# A minibinder against 5-carboxymethyl-2-hydroxymuconate isomerase

Target, from Pseudomonas: MPHFIVDYTANLENELELDVLFGKVHRQLIEMQLFPTGGIRSRARRIEHYCFADGLGDYAGIHVVLKLNAARPKAVREEIGKHIFATLQAHFADLQARRYLALSMEVGLFHPESFFNSNNLHALFDHPPR

Starting binder, 86 residues: DDDEEKYEQLREIFNIYLYAVFADAKKNGFGDLDNEEEFIEFAKSALLEAMEEALEEDDEEYDEDDVEELREEAFERLEMKIKYLQ

Predicted structure:
């Protein structure tokens, strides 16, 4: 059940095309055939108070956490992360050419024994992968 | 239950590398190649190397019959994807 979570600084308002980004990431995650489609989730948070580097310039930041089940093999989690980050770089390439932008991503983990879920979207998207 | 979890983990390893190899092949425009059969064999070799390296780095021991089964399935899927990319 991957969670794609984007934190962005408020000085990027209207420069992100987040709906387009979420579409790319969801399609990519679906194509990997590792996740039930109904379990793929994305959201973004606007960060109003922030400071980067020396604090003296109009600097921007985008930090992504892709949360994955800790039970997945390490090689799988790392490979997913590489592909999703490449998508982020491509999506924000023009933005990073126009602005000072710190773009980063980490793979976060959730542990099945501490994860509780009631999601009726699963009924819309059928069977687990074989 | 542990066998089912290990089987699913192994399938996940092979699926992500199948995705990666095919994505790279699609990006490089493999419809431009003169010989589809040579391209398929090259792609299968790349997939084999990726899967073997991933298993060497994995601490888990997998059933060798399961490994062979899922490897052959991944090869068949890769070949089908390449043939129908036209």
């Amino acid at each position: 059940m991957p969670h794609f979570i984007v934190d962005y600084t408020a000085n990027l308002e209207n420069e992100l095309e987040l709906d387009v980004l979420f579409g790319k990431v969801h399609r990519q995650l679906i194509e990997m055939q590792l996740f039930p489609t109904g379990g793929i989730r994305s959201r973004a948070r606007r960060i109003e108070h922030y400071c980067f580097a020396d604090g003296l310039g109009d600097y921007a930041g985008i930090h992504v956490v892709l949360k994955l089940n800790a039970a997945r093999p390490k090689a799988v989690r790392e490979e997913i992360g590489k592909h999703i980050f490449a998508t982020l770089q491509a999506h924000f390439a023009d933005l990073q050419a126009r602005r000072y932008l710190a773009l980063s991503m980490e793979v976060g983990l959730f542990h099945p024994e501490s994860f509780f879920n009631s999601n009726n979207l699963h009924a819309l998207f059928d069977h687990p992968p074989r | 239950d542990d066998d089912e979890e290990k089987y699913e983990q192994l399938r996940e390893i092979f699926n992500i590398y199948l995705y990666a190899v095919f994505a790279d092949a699609k990006k490089n425009g493999f419809g431009d190649l003169d010989n589809e059969e040579e391209f398929i064999e090259f792609a299968k070799s790349a997939l084999l190397e990726a899967m073997e390296e991933a298993l060497e780095e994995d601490d888990e021991e997998y059933d060798e019959d399961d490994v062979e089964e899922l490897r052959e399935e991944a090869f068949e899927r890769l070949e089908m994807k390449i043939k129908y990319l036209q």

The site combines hydrophobic target residues (M32, L34, P73, V76, I80) with polar and charged ones (Q28, E31, Q33, R72, E79, H83). The binder lays helix 1 across it, and helix 3 reaches the loop carrying target Q33. All structures and changes in binding described here come from computation, not measurement. Substitutions are always in the binder, and each candidate is built on, and compared with, the best design so far.

## Helix 1 and the loops at target Q33 and R72

The first candidate is E8N, at a helix 1 glutamate with no lasting target contact. The prediction is a probable wash. Asparagine finds no partner either, which may be why the lost charge goes unnoticed, and E8 stays.

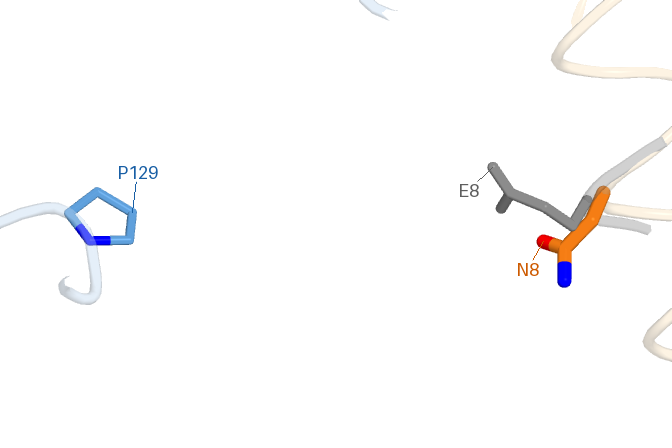
E8N near target P129, with the old side chain in gray, the new one in orange and target residues in blue. Throughout, dashed lines are the polar contacts of just the one model drawn; the text goes by what most predictions agree on, which may be fewer bonds.

The next candidate combines E12D, Y19F and R77Q. E12 lies against target L34 and forms a salt bridge with R72. Y19 hydrogen-bonds to target Q28 and rests on E31, M32 and H83, while R77, in helix 3, hydrogen-bonds to target Q33. With these substitutions, predicted affinity rises sharply, and all three are carried forward. D12 keeps glutamate's contacts and adds target V76. F19 keeps the ring contacts without the hydrogen bond, and Q77 only grazes target Q33. A shorter acid and a less polar ring may fit more snugly, but this comparison cannot divide the credit.

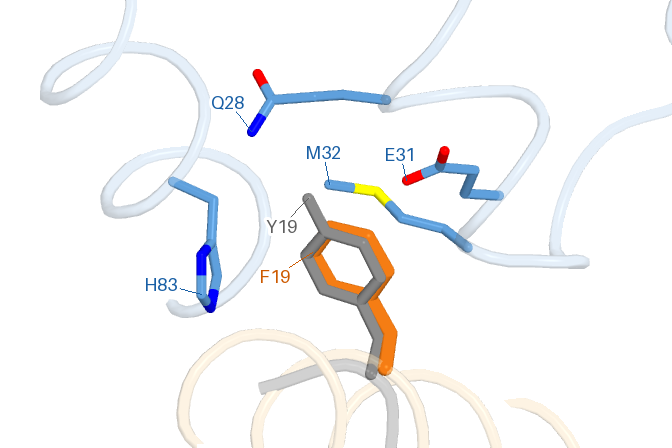
Y19F with target Q28, E31, M32 and H83.

K81L replaces a helix 3 lysine that just brushes target Q33. The predicted affinity shows a steep decline from the best design so far. The candidate has no reliably modelled binding position, and so faint an original contact does not explain why.

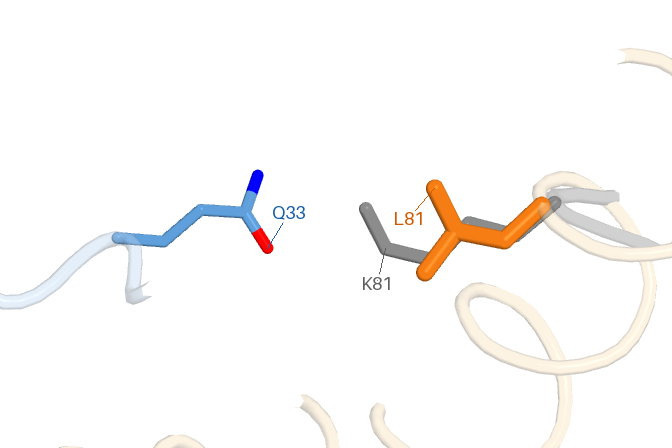
K81L beside target Q33, with the variant laid onto the earlier design's pose.

Q9M and D12E come together. Q9 rests against target P73, and D12 touches target L34 and V76 while pairing with R72. With both in place, the binder is predicted to underperform the best design so far by a wide margin, and its placement becomes uncertain. Restoring glutamate may give up the V76 contact, though methionine could also be responsible.

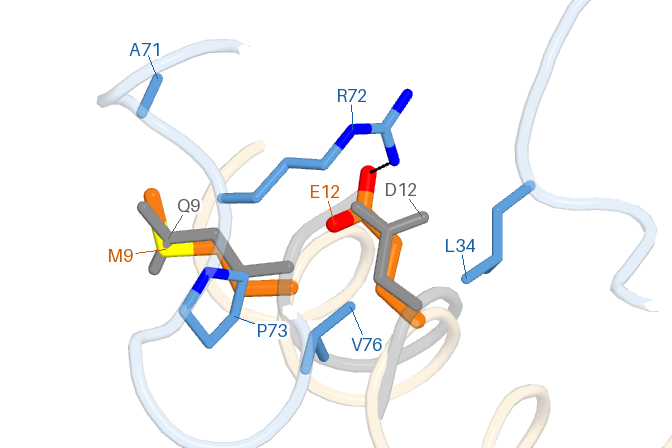
D12E and Q9M among target L34, A71, R72, P73 and V76.

D1S changes the binder's first residue, which has no steady contact with the target. It has an essentially neutral influence on predicted binding. Serine also stays clear, as might be expected at a loose chain end, and D1 is retained.

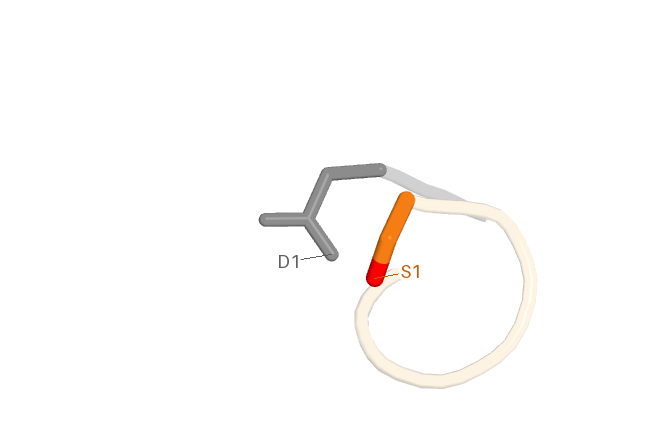
D1S, with no target residue close enough to draw.

## The middle of helix 1

Q9R, I16L and A20S make up the next candidate. Q9 meets target P73, I16 nestles among target M32, L34, V76, E79 and I80, and A20 lightly touches target E79 and H83. The computed verdict is a probable major impairment, with no dependable model of the complex. Leucine branches differently from isoleucine and may fit the hydrophobic patch poorly, while arginine adds positive charge near target R72. Neither effect is isolated.

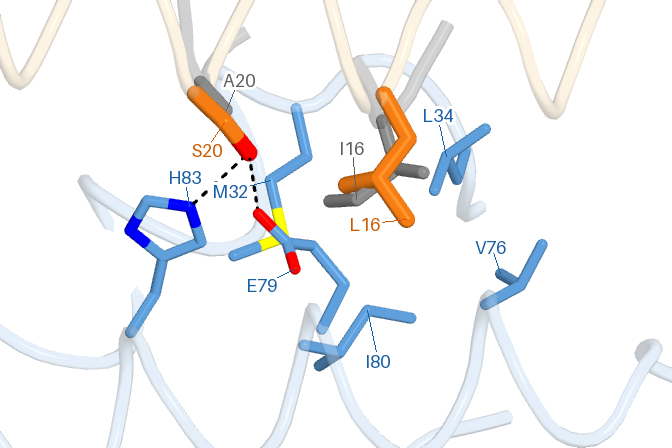
I16L and A20S with target M32, L34, V76, E79, I80 and H83.

Another candidate carries L18I, F19Q and K81V. L18 and K81 both skim target Q33, and F19 lies against target E31, M32 and H83. Expected affinity falls a long way, and the binder cannot be placed with confidence. Losing the aromatic surface is a plausible cause, although K81 has already proved sensitive on its own.

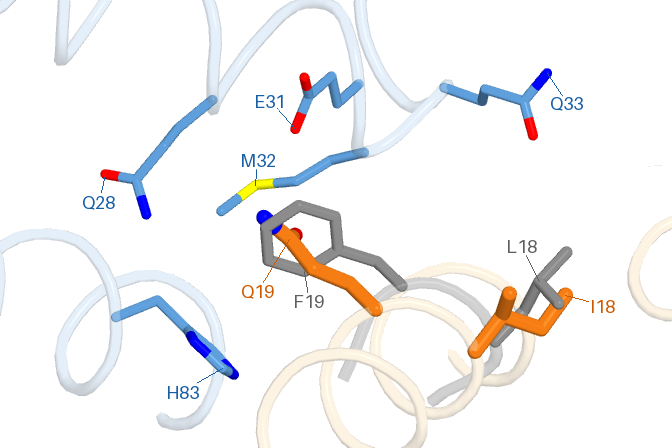
F19Q and L18I near target Q28, E31, M32, Q33 and H83, with the variant superimposed on the earlier design's pose.

E8D, Y17E and L18M follow. In the best design so far, E8 grazes target R130, Y17 leans on target E79, and L18 brushes target Q33. The prediction records a large drop in affinity and no settled binding mode. Glutamate at position 17 would face another acid, so repulsion may contribute.

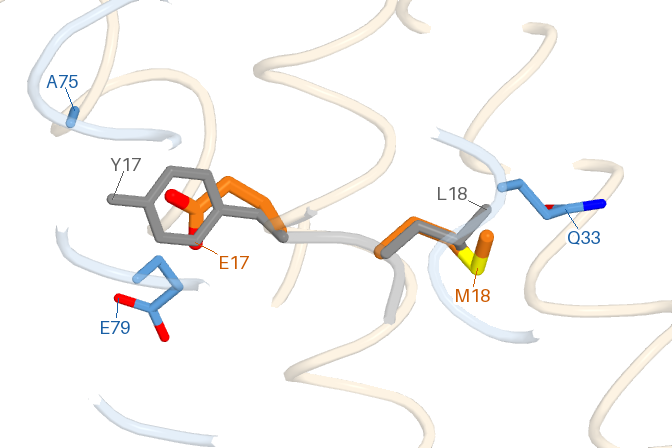
Y17E and L18M near target Q33, A75 and E79, with the variant laid onto the earlier design's pose.

N15D is paired with Y17F. N15 hydrogen-bonds to the backbone of target Q33, and the Y17 ring lies against target E79. With this pair, the binder is predicted to outperform the best design so far, and both substitutions are kept. D15 loses the hydrogen bond and only lightly touches target M32, Q33 and L34. F17 still meets target E79, suggesting that the hydroxyl is dispensable. These contacts do not readily explain the gain or assign it to either change.

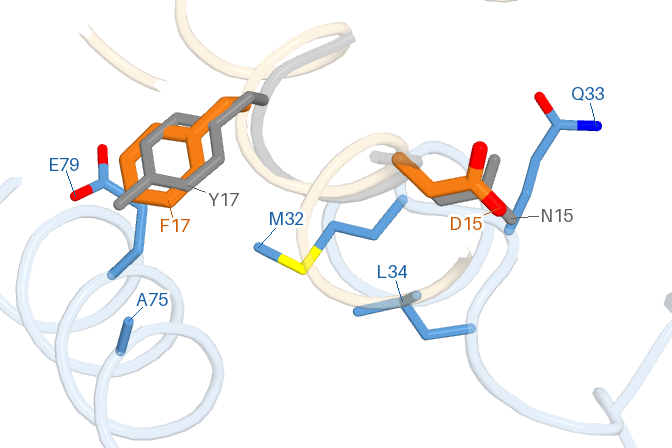
N15D and Y17F with target M32, Q33, L34, A75 and E79.

K27D reverses a charge farther along helix 1, where lysine makes no stable target contact. Its influence on modelled binding is about neutral. Aspartate likewise finds no partner, probably being too distant to matter, and K27 remains.

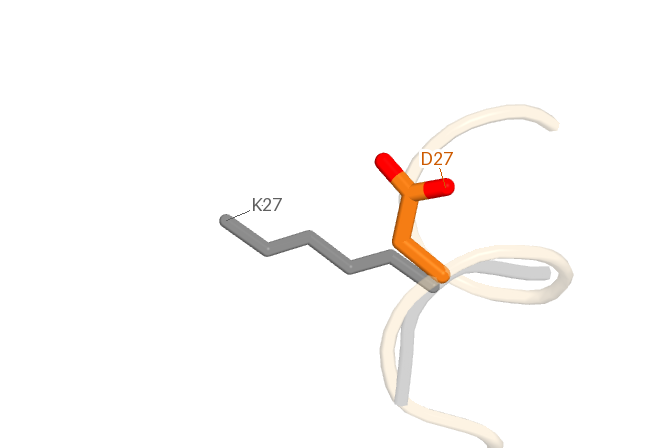
K27D, with no target residue within drawing range.

## The face between target R130 and H83

The next candidate brings E8R, F17M and A20E. E8 now forms a salt bridge with target R130, and both F17 and A20 sit against target E79. The forecast is a probable severe impairment, without a trustworthy bound structure. Charge offers a likely reason, since R8 would face an arginine and E20 a glutamate. The loss of the ring at position 17 may add to the cost.

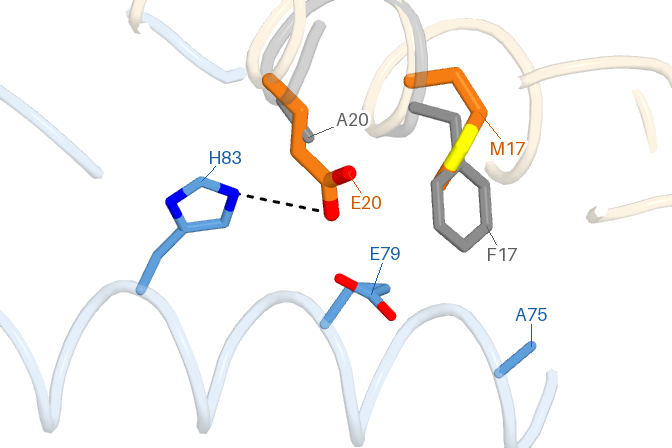
A20E and F17M beside target A75, E79 and H83.

D12S, I16Y and F19Y alter the main contact face. D12 touches target L34 and V76 and now bridges to both R72 and R130. I16 occupies the hydrophobic patch, and F19 covers target E31, M32 and H83. Predicted affinity falls steeply, leaving the binder's position unresolved. Serine cannot form salt bridges, and tyrosine may be too bulky at position 16. Y19 seems a less likely main cause, since the starting design accommodates it.

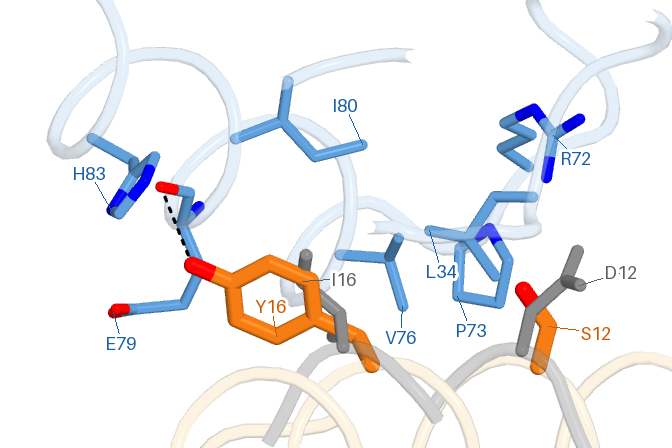
I16Y and D12S among target L34, R72, P73, V76, E79, I80 and H83.

F19L and A20G change the ring over target E31, M32 and H83 and the neighboring methyl group against target E79. Computed affinity shows a marked decline from the best design so far, and no convincing complex emerges. Both reduce the surface offered to the target, and glycine also tends to destabilize helices, so either could contribute.

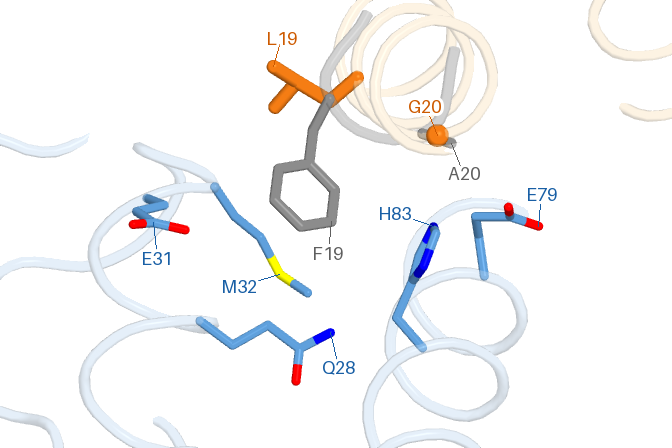
F19L and A20G with target Q28, E31, M32, E79 and H83.

A20T alone changes the alanine resting on target E79. With it in place, the binder is expected to outperform the best design so far, and T20 is carried forward. Threonine lies against target E79 and H83 and hydrogen-bonds to both, while binder F19 gains contact with target Q28. A small, uncharged side chain with both a hydroxyl and a methyl appears to suit this polar edge. Serine, which also has a hydroxyl, was tried only alongside other changes, so the methyl's share is unknown.

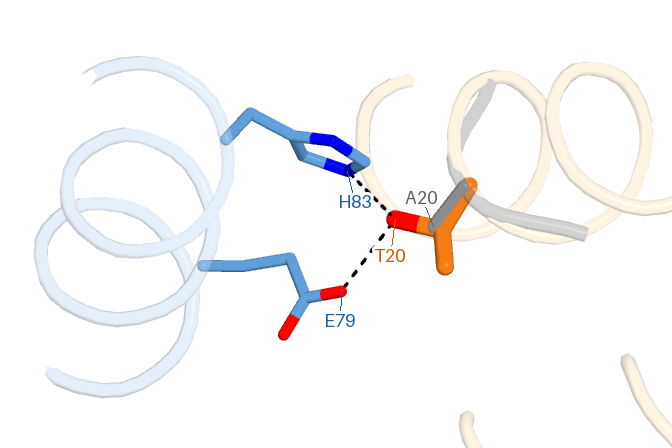
A20T with target E79 and H83.

## Helix 3 and the periphery

L70N replaces a helix 3 leucine that has no lasting contact with the target. It strongly disfavors predicted binding and leaves no reliable placement. Interface contacts do not account for this, but a polar residue here might disturb the binder's own fold.

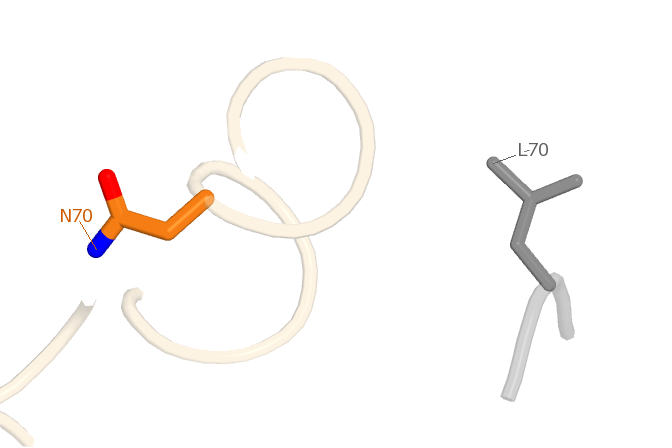
L70N, with the variant laid onto the earlier design's pose and no target residue close enough to draw.

E5R, early in helix 1, is combined with L70N. Neither original residue steadily touches the target. The prediction is a probable large impairment, again with an uncertain complex. L70N does as much alone, so little can be learned about E5R.

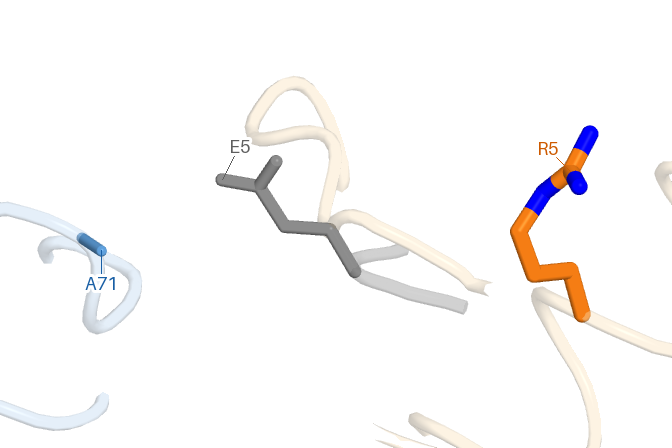
E5R near target A71, with the variant superimposed on the earlier design's pose.

F75Y and K81L both fall in helix 3, where F75 has no steady target contact and K81 grazes target Q33. Modelled affinity falls sharply, and the binder finds no clear position. This echoes K81L alone and leaves the effect of F75Y open.

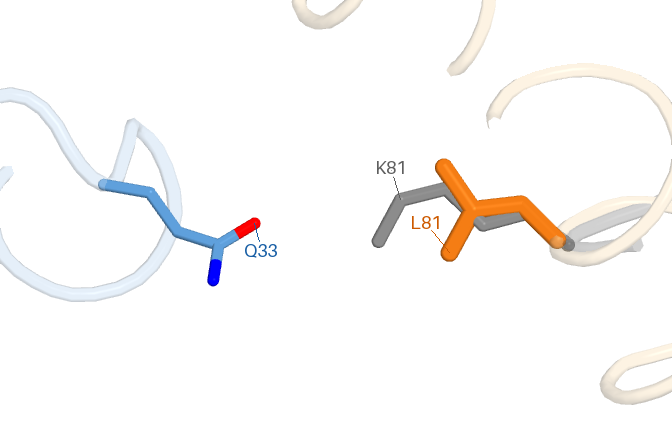
K81L next to target Q33, with the variant laid onto the earlier design's pose.

## Positions facing target L34 and V76

D12E by itself lengthens the acid that touches target L34 and V76 and pairs with R72 and R130. Predicted affinity shows a clear decline from the best design so far. E12 retains target L34 and the R72 salt bridge but loses V76 and R130. Since the charge is unchanged, the likely reason is geometry, with the shorter aspartate holding its carboxylate where both arginines can reach it.

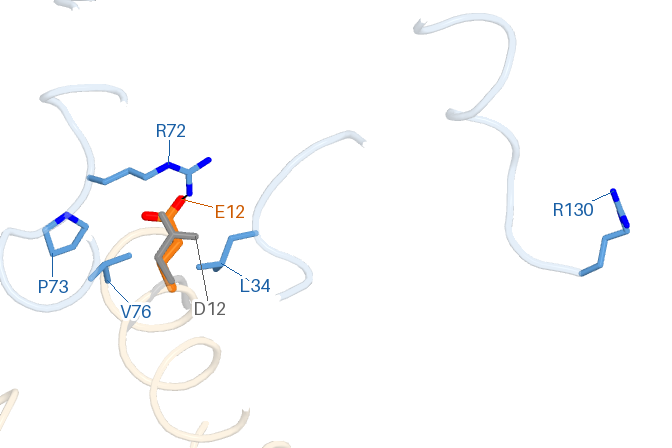
D12E with target L34, R72, P73, V76 and R130.

I16A trims the side chain seated among target M32, L34, V76, E79 and I80. With it in place, the binder is predicted to fall far short of the best design so far, and no credible bound arrangement remains. Alanine probably leaves the hydrophobic patch unfilled. Candidates containing leucine or tyrosine here also fare badly, hinting that shape matters too, though they carry other substitutions.

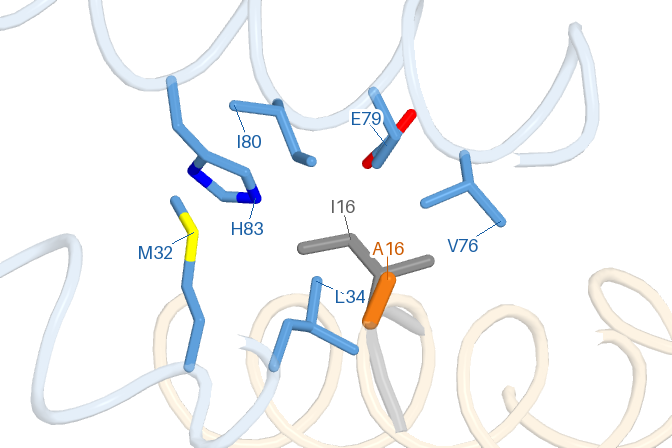
I16A among target M32, L34, V76, E79, I80 and H83, with the variant laid onto the earlier design's pose.

## The interface as a whole

The best design overall carries E12D, N15D, Y17F, Y19F, A20T and R77Q. It has a confidently modelled interface and is predicted to bind far better than the starting design.

Final binder: DDDEEKYEQLRDIFDIFLFTVFADAKKNGFGDLDNEEEFIEFAKSALLEAMEEALEEDDEEYDEDDVEELREEAFEQLEMKIKYLQ

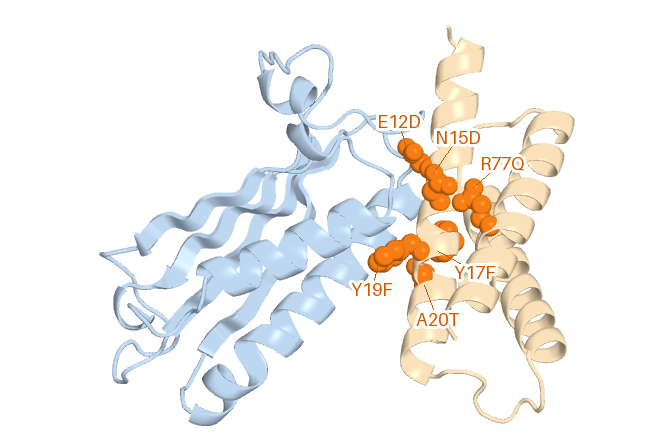
The whole final complex, with the target in pale blue, the binder in pale orange and side chains that differ from the start as orange spheres.

The predictions favor a helix with a hydrophobic center and well-matched polar edges. At the center, binder I16 fills the patch around target M32, L34, V76 and I80, and I13 covers target P73 and V76. Q9 also meets target P73 and hydrogen-bonds to the backbone of A71.

Toward the target's arginines, the predictions favor short acids. Binder D12 pairs with target R72 and R130, and D15 also bridges to R130 in the final model. At the other edge, they favor a small hydrogen-bonding residue, T20, against target E79 and H83. The best design also sets F17 against target E79 and F19 over Q28, E31, M32 and H83, although neither ring is tested alone.

The changes to avoid, on these predictions, are shrinking I16, lengthening D12, and introducing L70N or K81L, despite how little those helix 3 positions touch the target. Acids facing target E79 and added positive charge near R72 or R130 also look unfavorable, though that evidence comes only from combined substitutions.